# Nanobody variants against Deinococcus 8-oxo-dGTP diphosphatase

A histidine on a β-strand marks this site on Deinococcus 8-oxo-dGTP diphosphatase, offering a binder both its backbone and its ring. The binder is a 123-residue nanobody (VHH). All structures and binding outcomes here are computed predictions about the interface, untested by experiment.

Target sequence: MTYAETVRHIHNAILIPYRPPVHSDSGQMLVQDRRGHRPPPWGFFGGGIEAGETPLQAVLREAWEELGMRLSAEHVQARAVLHARLRDLQFTLHLHTWKYSGDTSEFRLGEGAGMEWVTPAEMLTRVEAGGPDTAISEWMRAFLPSSAKLP

Starting nanobody: QVQLVETGGGLVQPGGSLRLSCTASGFEFSGYSMNWVRQAPGKGLEWLSRISFIGDETKYADSVKGRFTISRDNAKNTLYLQMNSLQPDDTAVYFCARALFYTEGGPGFFDSWGQGTQVTVSS

Predicted starting complex, target first:
Amino acid sequence: MTYAETVRHIHNAILIPYRPPVHSDSGQMLVQDRRGHRPPPWGFFGGGIEAGETPLQAVLREAWEELGMRLSAEHVQARAVLHARLRDLQFTLHLHTWKYSGDTSEFRLGEGAGMEWVTPAEMLTRVEAGGPDTAISEWMRAFLPSSAKLP
Amino acid sequence: QVQLVETGGGLVQPGGSLRLSCTASGFEFSGYSMNWVRQAPGKGLEWLSRISFIGDETKYADSVKGRFTISRDNAKNTLYLQMNSLQPDDTAVYFCARALFYTEGGPGFFDSWGQGTQVTVSS
Repeated sequence: MTYAETVRHIHNAILIPYRPPVHSDSGQMLVQDRRGHRPPPWGFFGGGIEAGETPLQAVLREAWEELGMRLSAEHVQARAVLHARLRDLQFTLHLHTWKYSGDTSEFRLGEGAGMEWVTPAEMLTRVEAGGPDTAISEWMRAFLPSSAKLP
Repeated sequence: QVQLVETGGGLVQPGGSLRLSCTASGFEFSGYSMNWVRQAPGKGLEWLSRISFIGDETKYADSVKGRFTISRDNAKNTLYLQMNSLQPDDTAVYFCARALFYTEGGPGFFDSWGQGTQVTVSS
């Protein structure tokens, strides 16, 4: 009898508020601070794509649920689809960015979450290596240096 | 420590076949997308093929599509490249490379490579 490897496939829509470099070598992205609430202690805004949703619809719903922000298609840009793996989980990650340099005090965060502006290098020290959050952080490390001229 | 060791290169006549192997150690092989790349004399690196973490998706550069087949055996920590219909311009050093993730339609993020194995196709 041969065991087949069982892999769960997870499809997420990810929202990355970002600000490009101004006075530093790196731009920053806004991440979830989950310390004291739920594991893992750091993560990205977004979540599962529901039945009947496009990735864009999911990311706009998640912006409302997690940030209290009513965004429309003009606010976000679909940038990439990443494939990453963590143990027996395979992720398909639909990345959307939102260029935002404004005041975050207007955000209404979801229950049990905080937020912090970080560089991708900082986030890489905080997340479980080899998984979806590493993939997003490495992608953003490449993205941010060129993002100053993008919407 | 991460090790990737390519074997199976050699001298072959045009139209011939070779099978390359890449044996991995020092990491959880099934947690990484794996790739083959090559470097011809005096040229830059050329990406050839990718295989997903469990082997259910493959992708090929146009230059090798239909002639090369990538596969993996996660139980043996080994990556393979079957090369058929070899031509003189396939002469190169062939490397396997691991990637933590890959983009739709693109290569992966490569963080480790082997030492390479020489393939020479003589006219």

Numbering is sequential along each chain and follows no antibody scheme. The histidine is target H83. Each variant is made from the reference, the best design so far, and compared with it.

Variant 1. The mutation I54→D replaces a CDR2 isoleucine that rests against target V7. The variant is predicted to associate with the target far less readily than the reference. The nanobody takes up no reliable pose, so the reason is an inference: aspartate probably gives up a nonpolar contact and brings a negative charge near target E5. I54 stays.

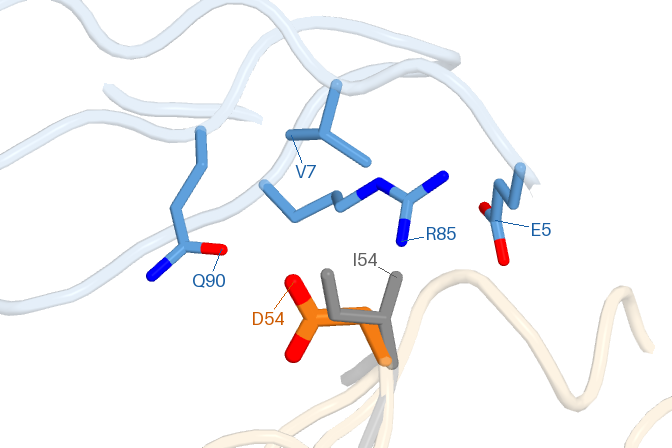
I54→D laid onto the reference pose, with the old side chain in gray, the new one in orange and target E5, V7, R85 and Q90 in blue. In every panel, a dashed line is a polar contact in that particular model; the description keeps to bonds found in a majority of the models.

Variant 2. Y102→L changes a CDR3 tyrosine that lies against target H83 and shares a backbone-to-backbone hydrogen bond with it. Of the two designs, the reference is by far the better predicted binder. The variant's placement is uncertain. Leucine has the same backbone groups, which suggests that the tyrosine side chain also matters, perhaps as a broad, flat partner for the histidine ring.

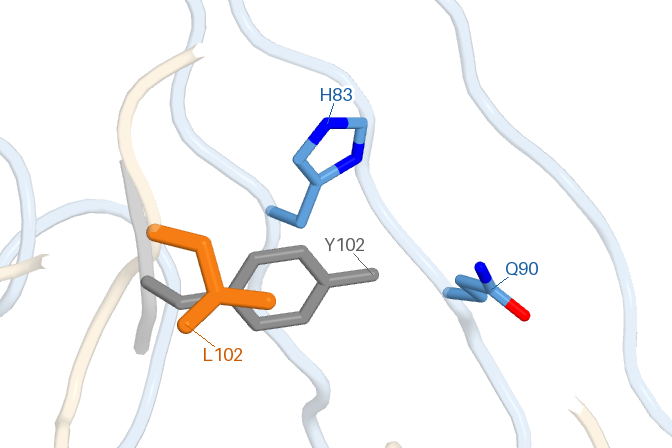
Y102→L with target H83 and Q90.

Variant 3. G31→Q adds a side chain in CDR1, where glycine makes no lasting contact with the target. The result for predicted binding is a gain over the reference. The glutamine only grazes target R85, L86 and R87, where the strand runs into a loop. Its reach and neutral, polar tip may help, although such light contact explains little. Q31 is carried forward.

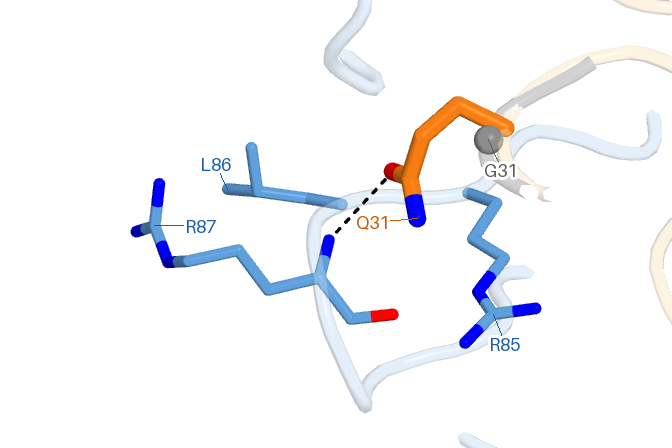
G31→Q with target R85, L86 and R87.

Variant 4. E104→L alters a CDR3 glutamate that sits against target V81, pairs with its backbone and hydrogen-bonds to target H83. In the prediction, the nanobody ends up binding far worse. No dependable pose emerges. Leucine's side chain cannot accept a hydrogen bond, so losing the polar link to the histidine is a plausible cause.

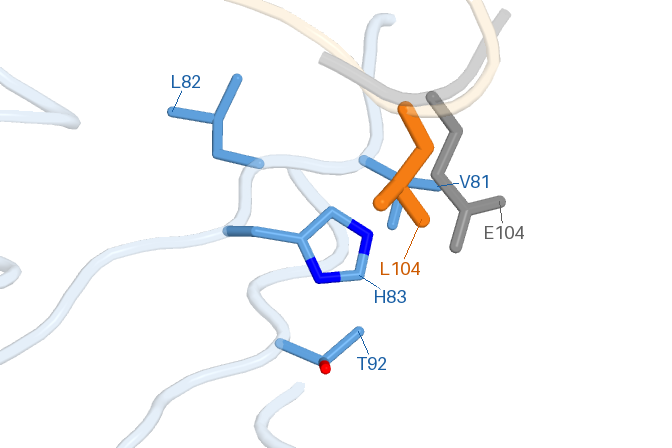
E104→L laid onto the reference pose, with target V81, L82, H83 and T92.

Variant 5. E104→A trims the same glutamate, the partner of target V81 and H83, to a methyl group. After this mutation, the nanobody is expected to bind far more loosely, and its position on the target is unresolved. Since a small replacement fares as poorly as leucine, the missing carboxylate is a likelier explanation than crowding. E104 stays.

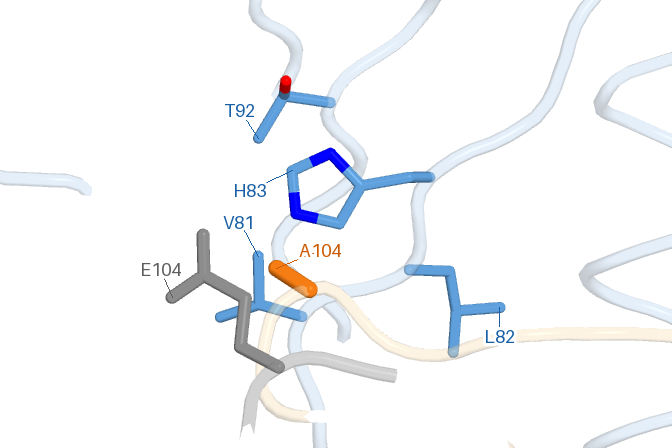
E104→A laid onto the reference pose, with target V81, L82, H83 and T92.

Variant 6. T103→V swaps a hydroxyl for a methyl on a CDR3 residue that leans on target L82. The thing to know is that it strengthens the predicted interaction. Valine meets the same leucine and keeps the β-branched shape that suits an extended backbone. The gain probably comes from matching a nonpolar neighbor with a wholly nonpolar side chain. V103 joins Q31 in the reference.

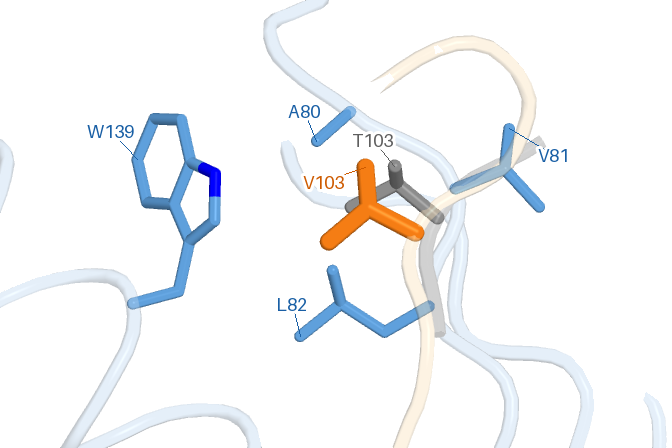
T103→V with target A80, V81, L82 and W139.

Variant 7. Q31→S shortens the CDR1 glutamine, which in the current reference lies along target R85 and hydrogen-bonds to the backbone of target R87. The variant is predicted to associate less readily than the reference. Serine only brushes R85, and nanobody I54 loses its contact with target V7. The side chain appears too short to reach the target loop, so Q31 stays.

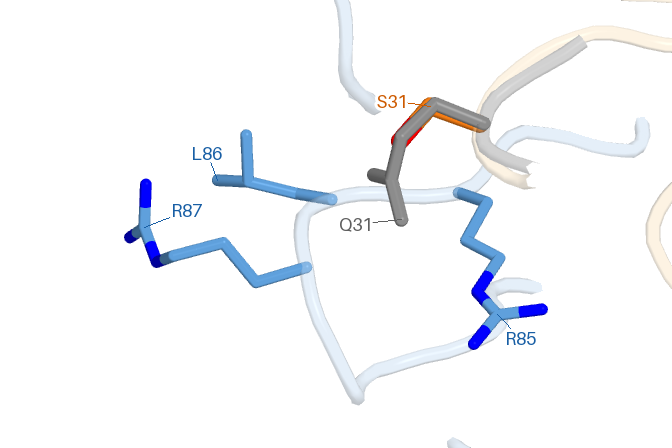
Q31→S with target R85, L86 and R87.

Variant 8. F101→S removes a CDR3 ring lodged between the target's strand residues L82 and A84 and its helix residues A135 and E138. Between this variant and the reference, the prediction favors the reference by a wide margin. The serine variant cannot be placed with confidence. A small hydroxyl-bearing side chain presumably leaves this largely nonpolar space unfilled and no longer bridges strand and helix.

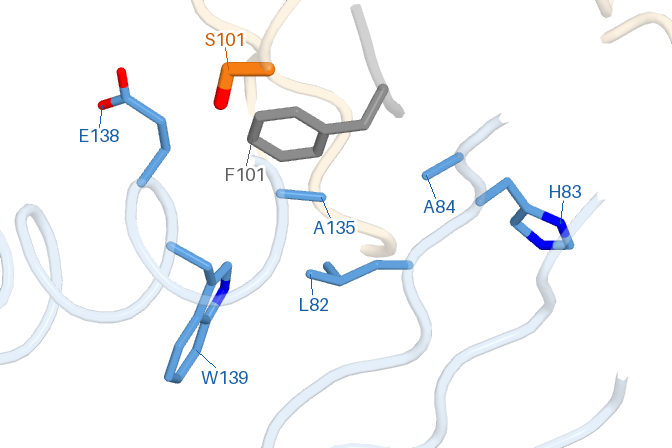
F101→S laid onto the reference pose, with target L82, H83, A84, A135, E138 and W139.

Variant 9. Y102→P puts proline where the nanobody's tyrosine touches target H83 and pairs with its backbone. For computed binding, the result is a large loss relative to the reference. There is no trustworthy pose to inspect. Proline lacks both an aromatic ring and a backbone NH, and it restricts the shape of the loop, so it may disrupt side-chain contact and backbone pairing together.

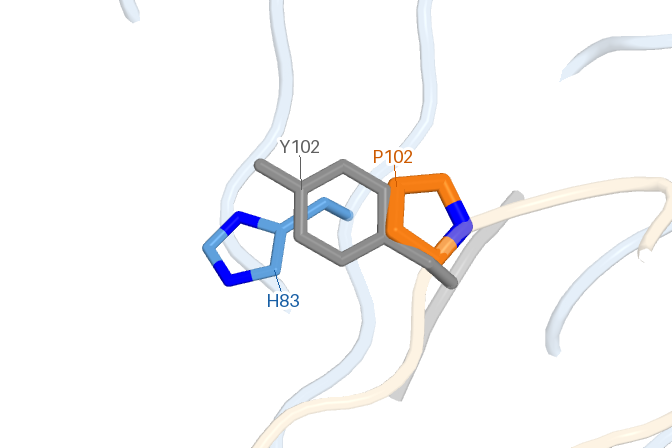
Y102→P with target H83.

Variant 10. F53→S replaces a CDR2 phenylalanine that covers target H83, A84, R85 and Q90. With serine here, the modelled nanobody ends up binding far worse. S53 hydrogen-bonds to R85, and nanobody Q31 gains a backbone hydrogen bond to the same arginine. However, nanobody S30 loses its bond to R85, Q31 loses its bond to target R87, and nanobody I54 leaves target V7. The new polar contacts seem a poor substitute for a ring that may also position its neighbors.

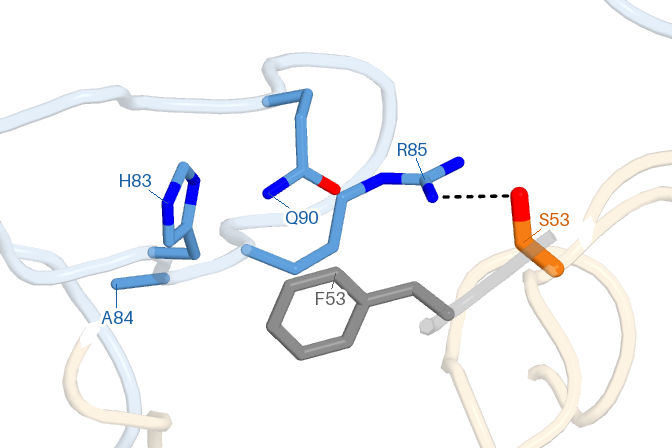
F53→S with target H83, A84, R85 and Q90.

Variant 11. Y102→H exchanges the nanobody tyrosine beside target H83 for a smaller aromatic residue. After the change, predicted binding is far looser, and no pose is well supported. A ring alone is apparently not enough. Taken with leucine and proline, the result suggests a need for tyrosine's larger ring, its hydroxyl or both. Y102 stays.

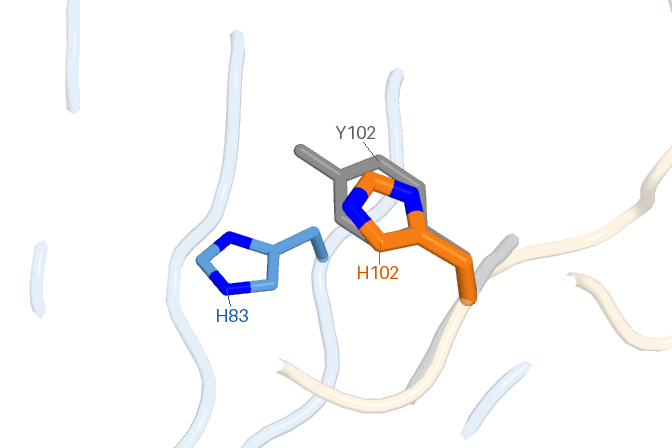
Y102→H with target H83.

Variant 12. F53→T puts a small, branched residue in place of the ring that spans target H83, A84, R85 and Q90. The main point is that it greatly weakens the predicted interaction. Threonine hardly reaches R85. As with serine, nanobody S30 and Q31 lose their hydrogen bonds to target R85 and R87, and nanobody I54 parts from target V7. An extra methyl probably restores too little of the ring's surface.

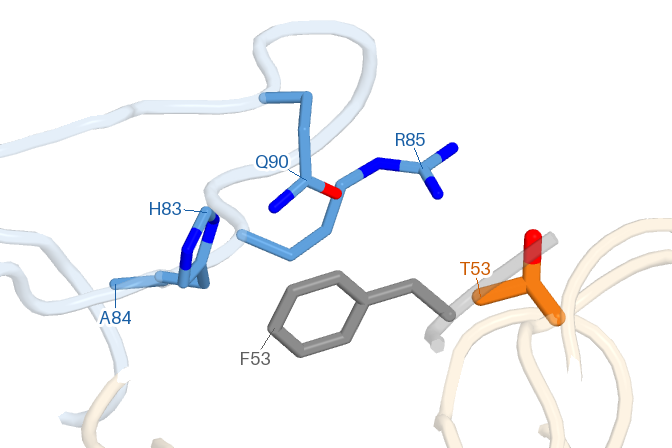
F53→T with target H83, A84, R85 and Q90.

Variant 13. F53→D introduces a negative charge where the phenylalanine meets target R85, along with H83, A84 and Q90. The variant is expected to associate far less readily than the reference. Aspartate forms a salt bridge with R85, and nanobody F109 shifts from target W139 to E138. The hydrogen bonds from nanobody S30 and Q31 to target R85 and R87 disappear. Pairing the charges apparently does not repay the loss of the ring and those bonds.

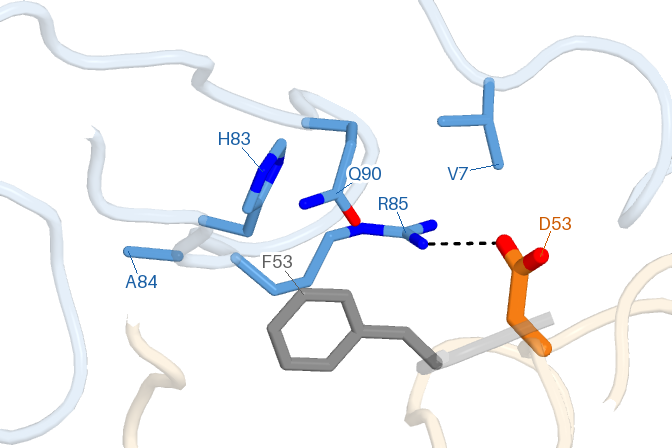
F53→D with target V7, H83, A84, R85 and Q90.

Variant 14. E104→L is now made in the reference carrying Q31 and V103. Here the glutamate rests on target V81 and H83, pairing with the backbone of the first and hydrogen-bonding to the second. Of the two designs, the better predicted binder is the reference, by a long way. The variant has no settled pose, which suggests that the retained mutations do not relieve the need for glutamate's polar contact.

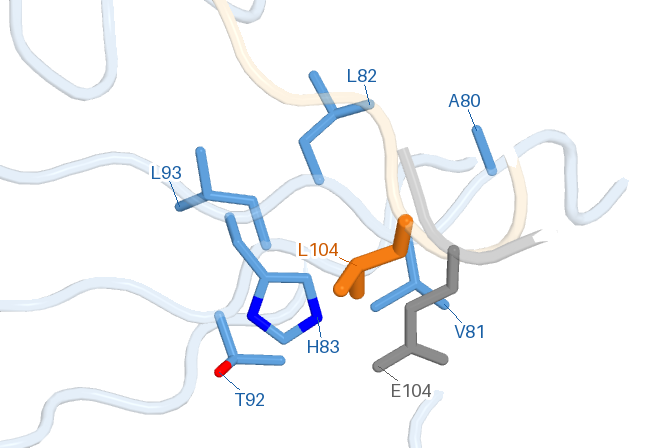
E104→L laid onto the reference pose, with target A80, V81, L82, H83, T92 and L93.

Variant 15. E104→V places a β-branched residue at the CDR3 position that engages target V81 and H83. Predicted binding shows a large loss against the reference, and the bound arrangement is uncertain. Valine generally suits strand-like backbones, but like leucine and alanine it offers the histidine no side-chain hydrogen bond. That shared lack is the likely cause, and E104 stays.

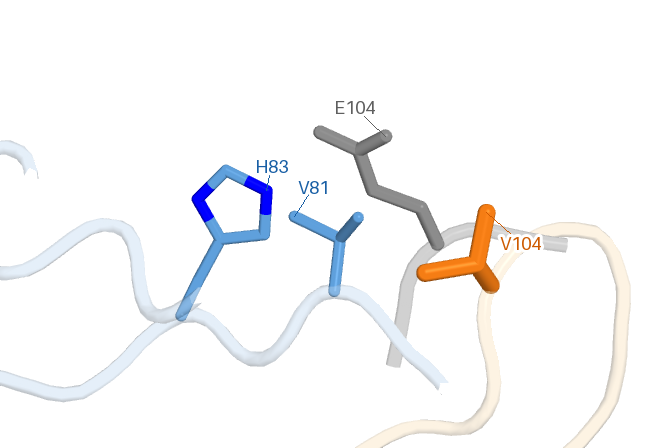
E104→V laid onto the reference pose, with target V81 and H83.

Variant 16. F110→I changes a CDR3 phenylalanine that has no persistent contact with the target. As modelled, the nanobody ends up binding better. Isoleucine makes no steady contact either, so the contacts do not explain the gain. An effect on how CDR3 sits against the rest of the nanobody is one possibility. I110 is carried forward with Q31 and V103.

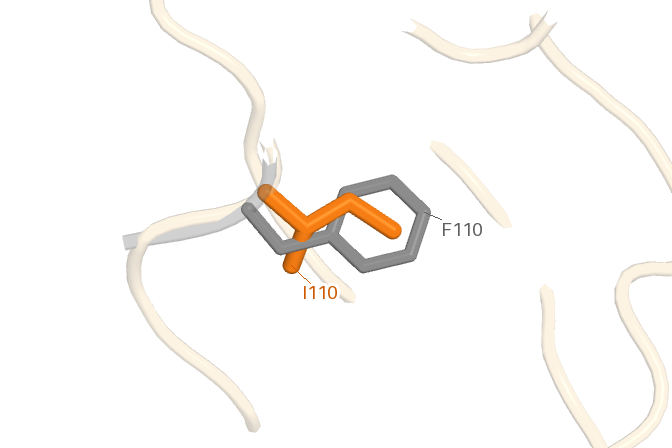
F110→I, with no target residue close enough to be drawn.

Variant 17. Q31→E turns an amide into a carboxylate on the CDR1 residue that now lies against target R85 and R87 and hydrogen-bonds to the R87 backbone. After this mutation, the nanobody is predicted to bind far more loosely. Glutamate merely skims the arginines despite their opposite charge, and nanobody I54 loses target V7. Glutamine can donate a hydrogen bond to a backbone carbonyl whereas glutamate cannot, which may account for the difference. Q31 stays.

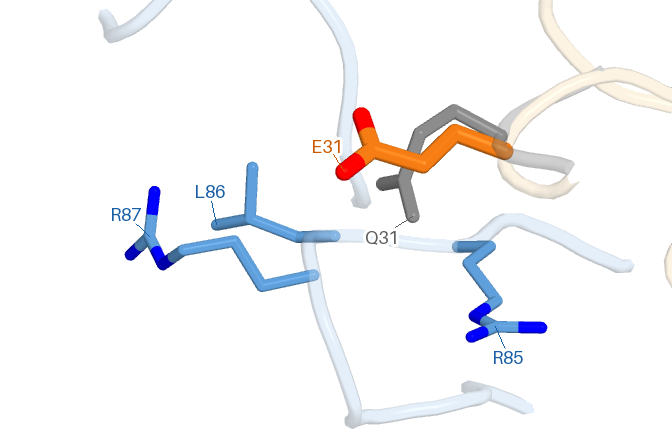
Q31→E with target R85, L86 and R87.

Variant 18. F53→A leaves a methyl group in place of the CDR2 side chain lying over target H83, A84, R85 and Q90. What matters is that it sharply weakens the computed interaction. Alanine keeps contact only with R85. Nanobody Q31 no longer rests on that arginine, and nanobody L100 loses target G130 and T134. Alanine adds no polarity, so the common problem among the replacements at 53 is probably the missing ring. F53 stays.

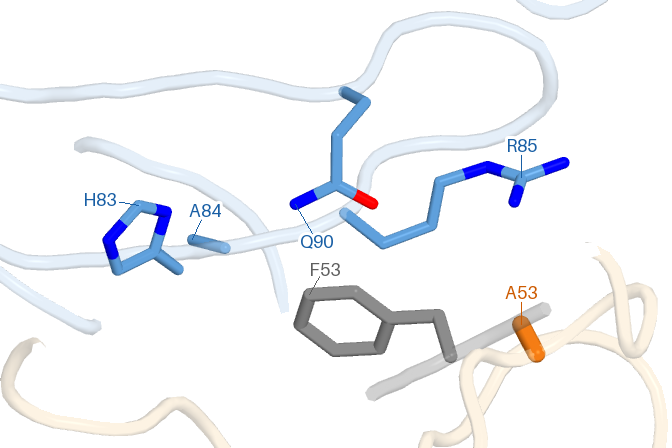
F53→A with target H83, A84, R85 and Q90.

The best design overall is variant 16, which carries G31→Q, T103→V and F110→I. It is predicted to bind far better than the starting nanobody, and its interface is modelled with confidence.

Final sequence: QVQLVETGGGLVQPGGSLRLSCTASGFEFSQYSMNWVRQAPGKGLEWLSRISFIGDETKYADSVKGRFTISRDNAKNTLYLQMNSLQPDDTAVYFCARALFYVEGGPGFIDSWGQGTQVTVSS

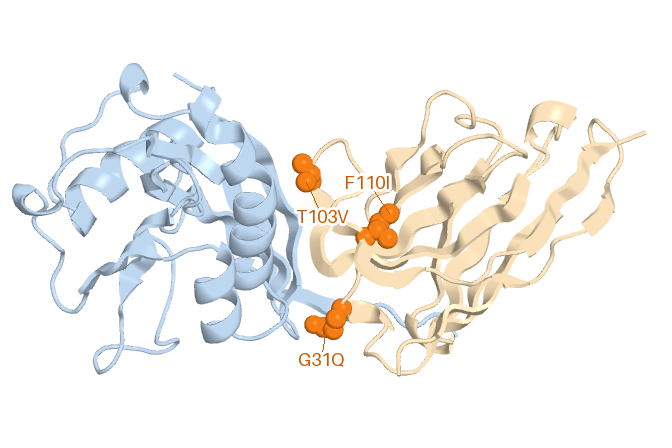
The whole final complex, with the target in pale blue, the nanobody in pale orange and the changed side chains Q31, V103 and I110 as orange spheres.

The predictions favor a binder whose CDR3 pairs with the target strand, through backbone hydrogen bonds from nanobody Y102 to target H83 and from nanobody E104 to target V81. Along that stretch of CDR3 they favor a large hydrophobic ring at 101 between the target's strand and helix, tyrosine at 102, nonpolar valine at 103 against target L82, and glutamate at 104 to bond with the histidine. Isoleucine is preferred to phenylalanine at nanobody position 110, for reasons the contacts do not reveal.

In the other loops, the predictions favor phenylalanine at 53 across target H83, A84, R85 and Q90, a nonpolar residue at 54 against target V7, and a long, neutral amide at 31 that reaches the backbone of target R87. The remaining contacts are not tested by mutation: nanobody S30 with target R85, framework N74 with target E5, nanobody L100 with target G130 and T134, and nanobody F109 with target E138 and W139.

The changes to avoid, on these predictions, are shrinking the nanobody's aromatic residues at 53, 101 and 102, shortening 31, and making 104 nonpolar. Acidic residues at 31, 53 and 54 are also disfavored, even with the target's arginines close by.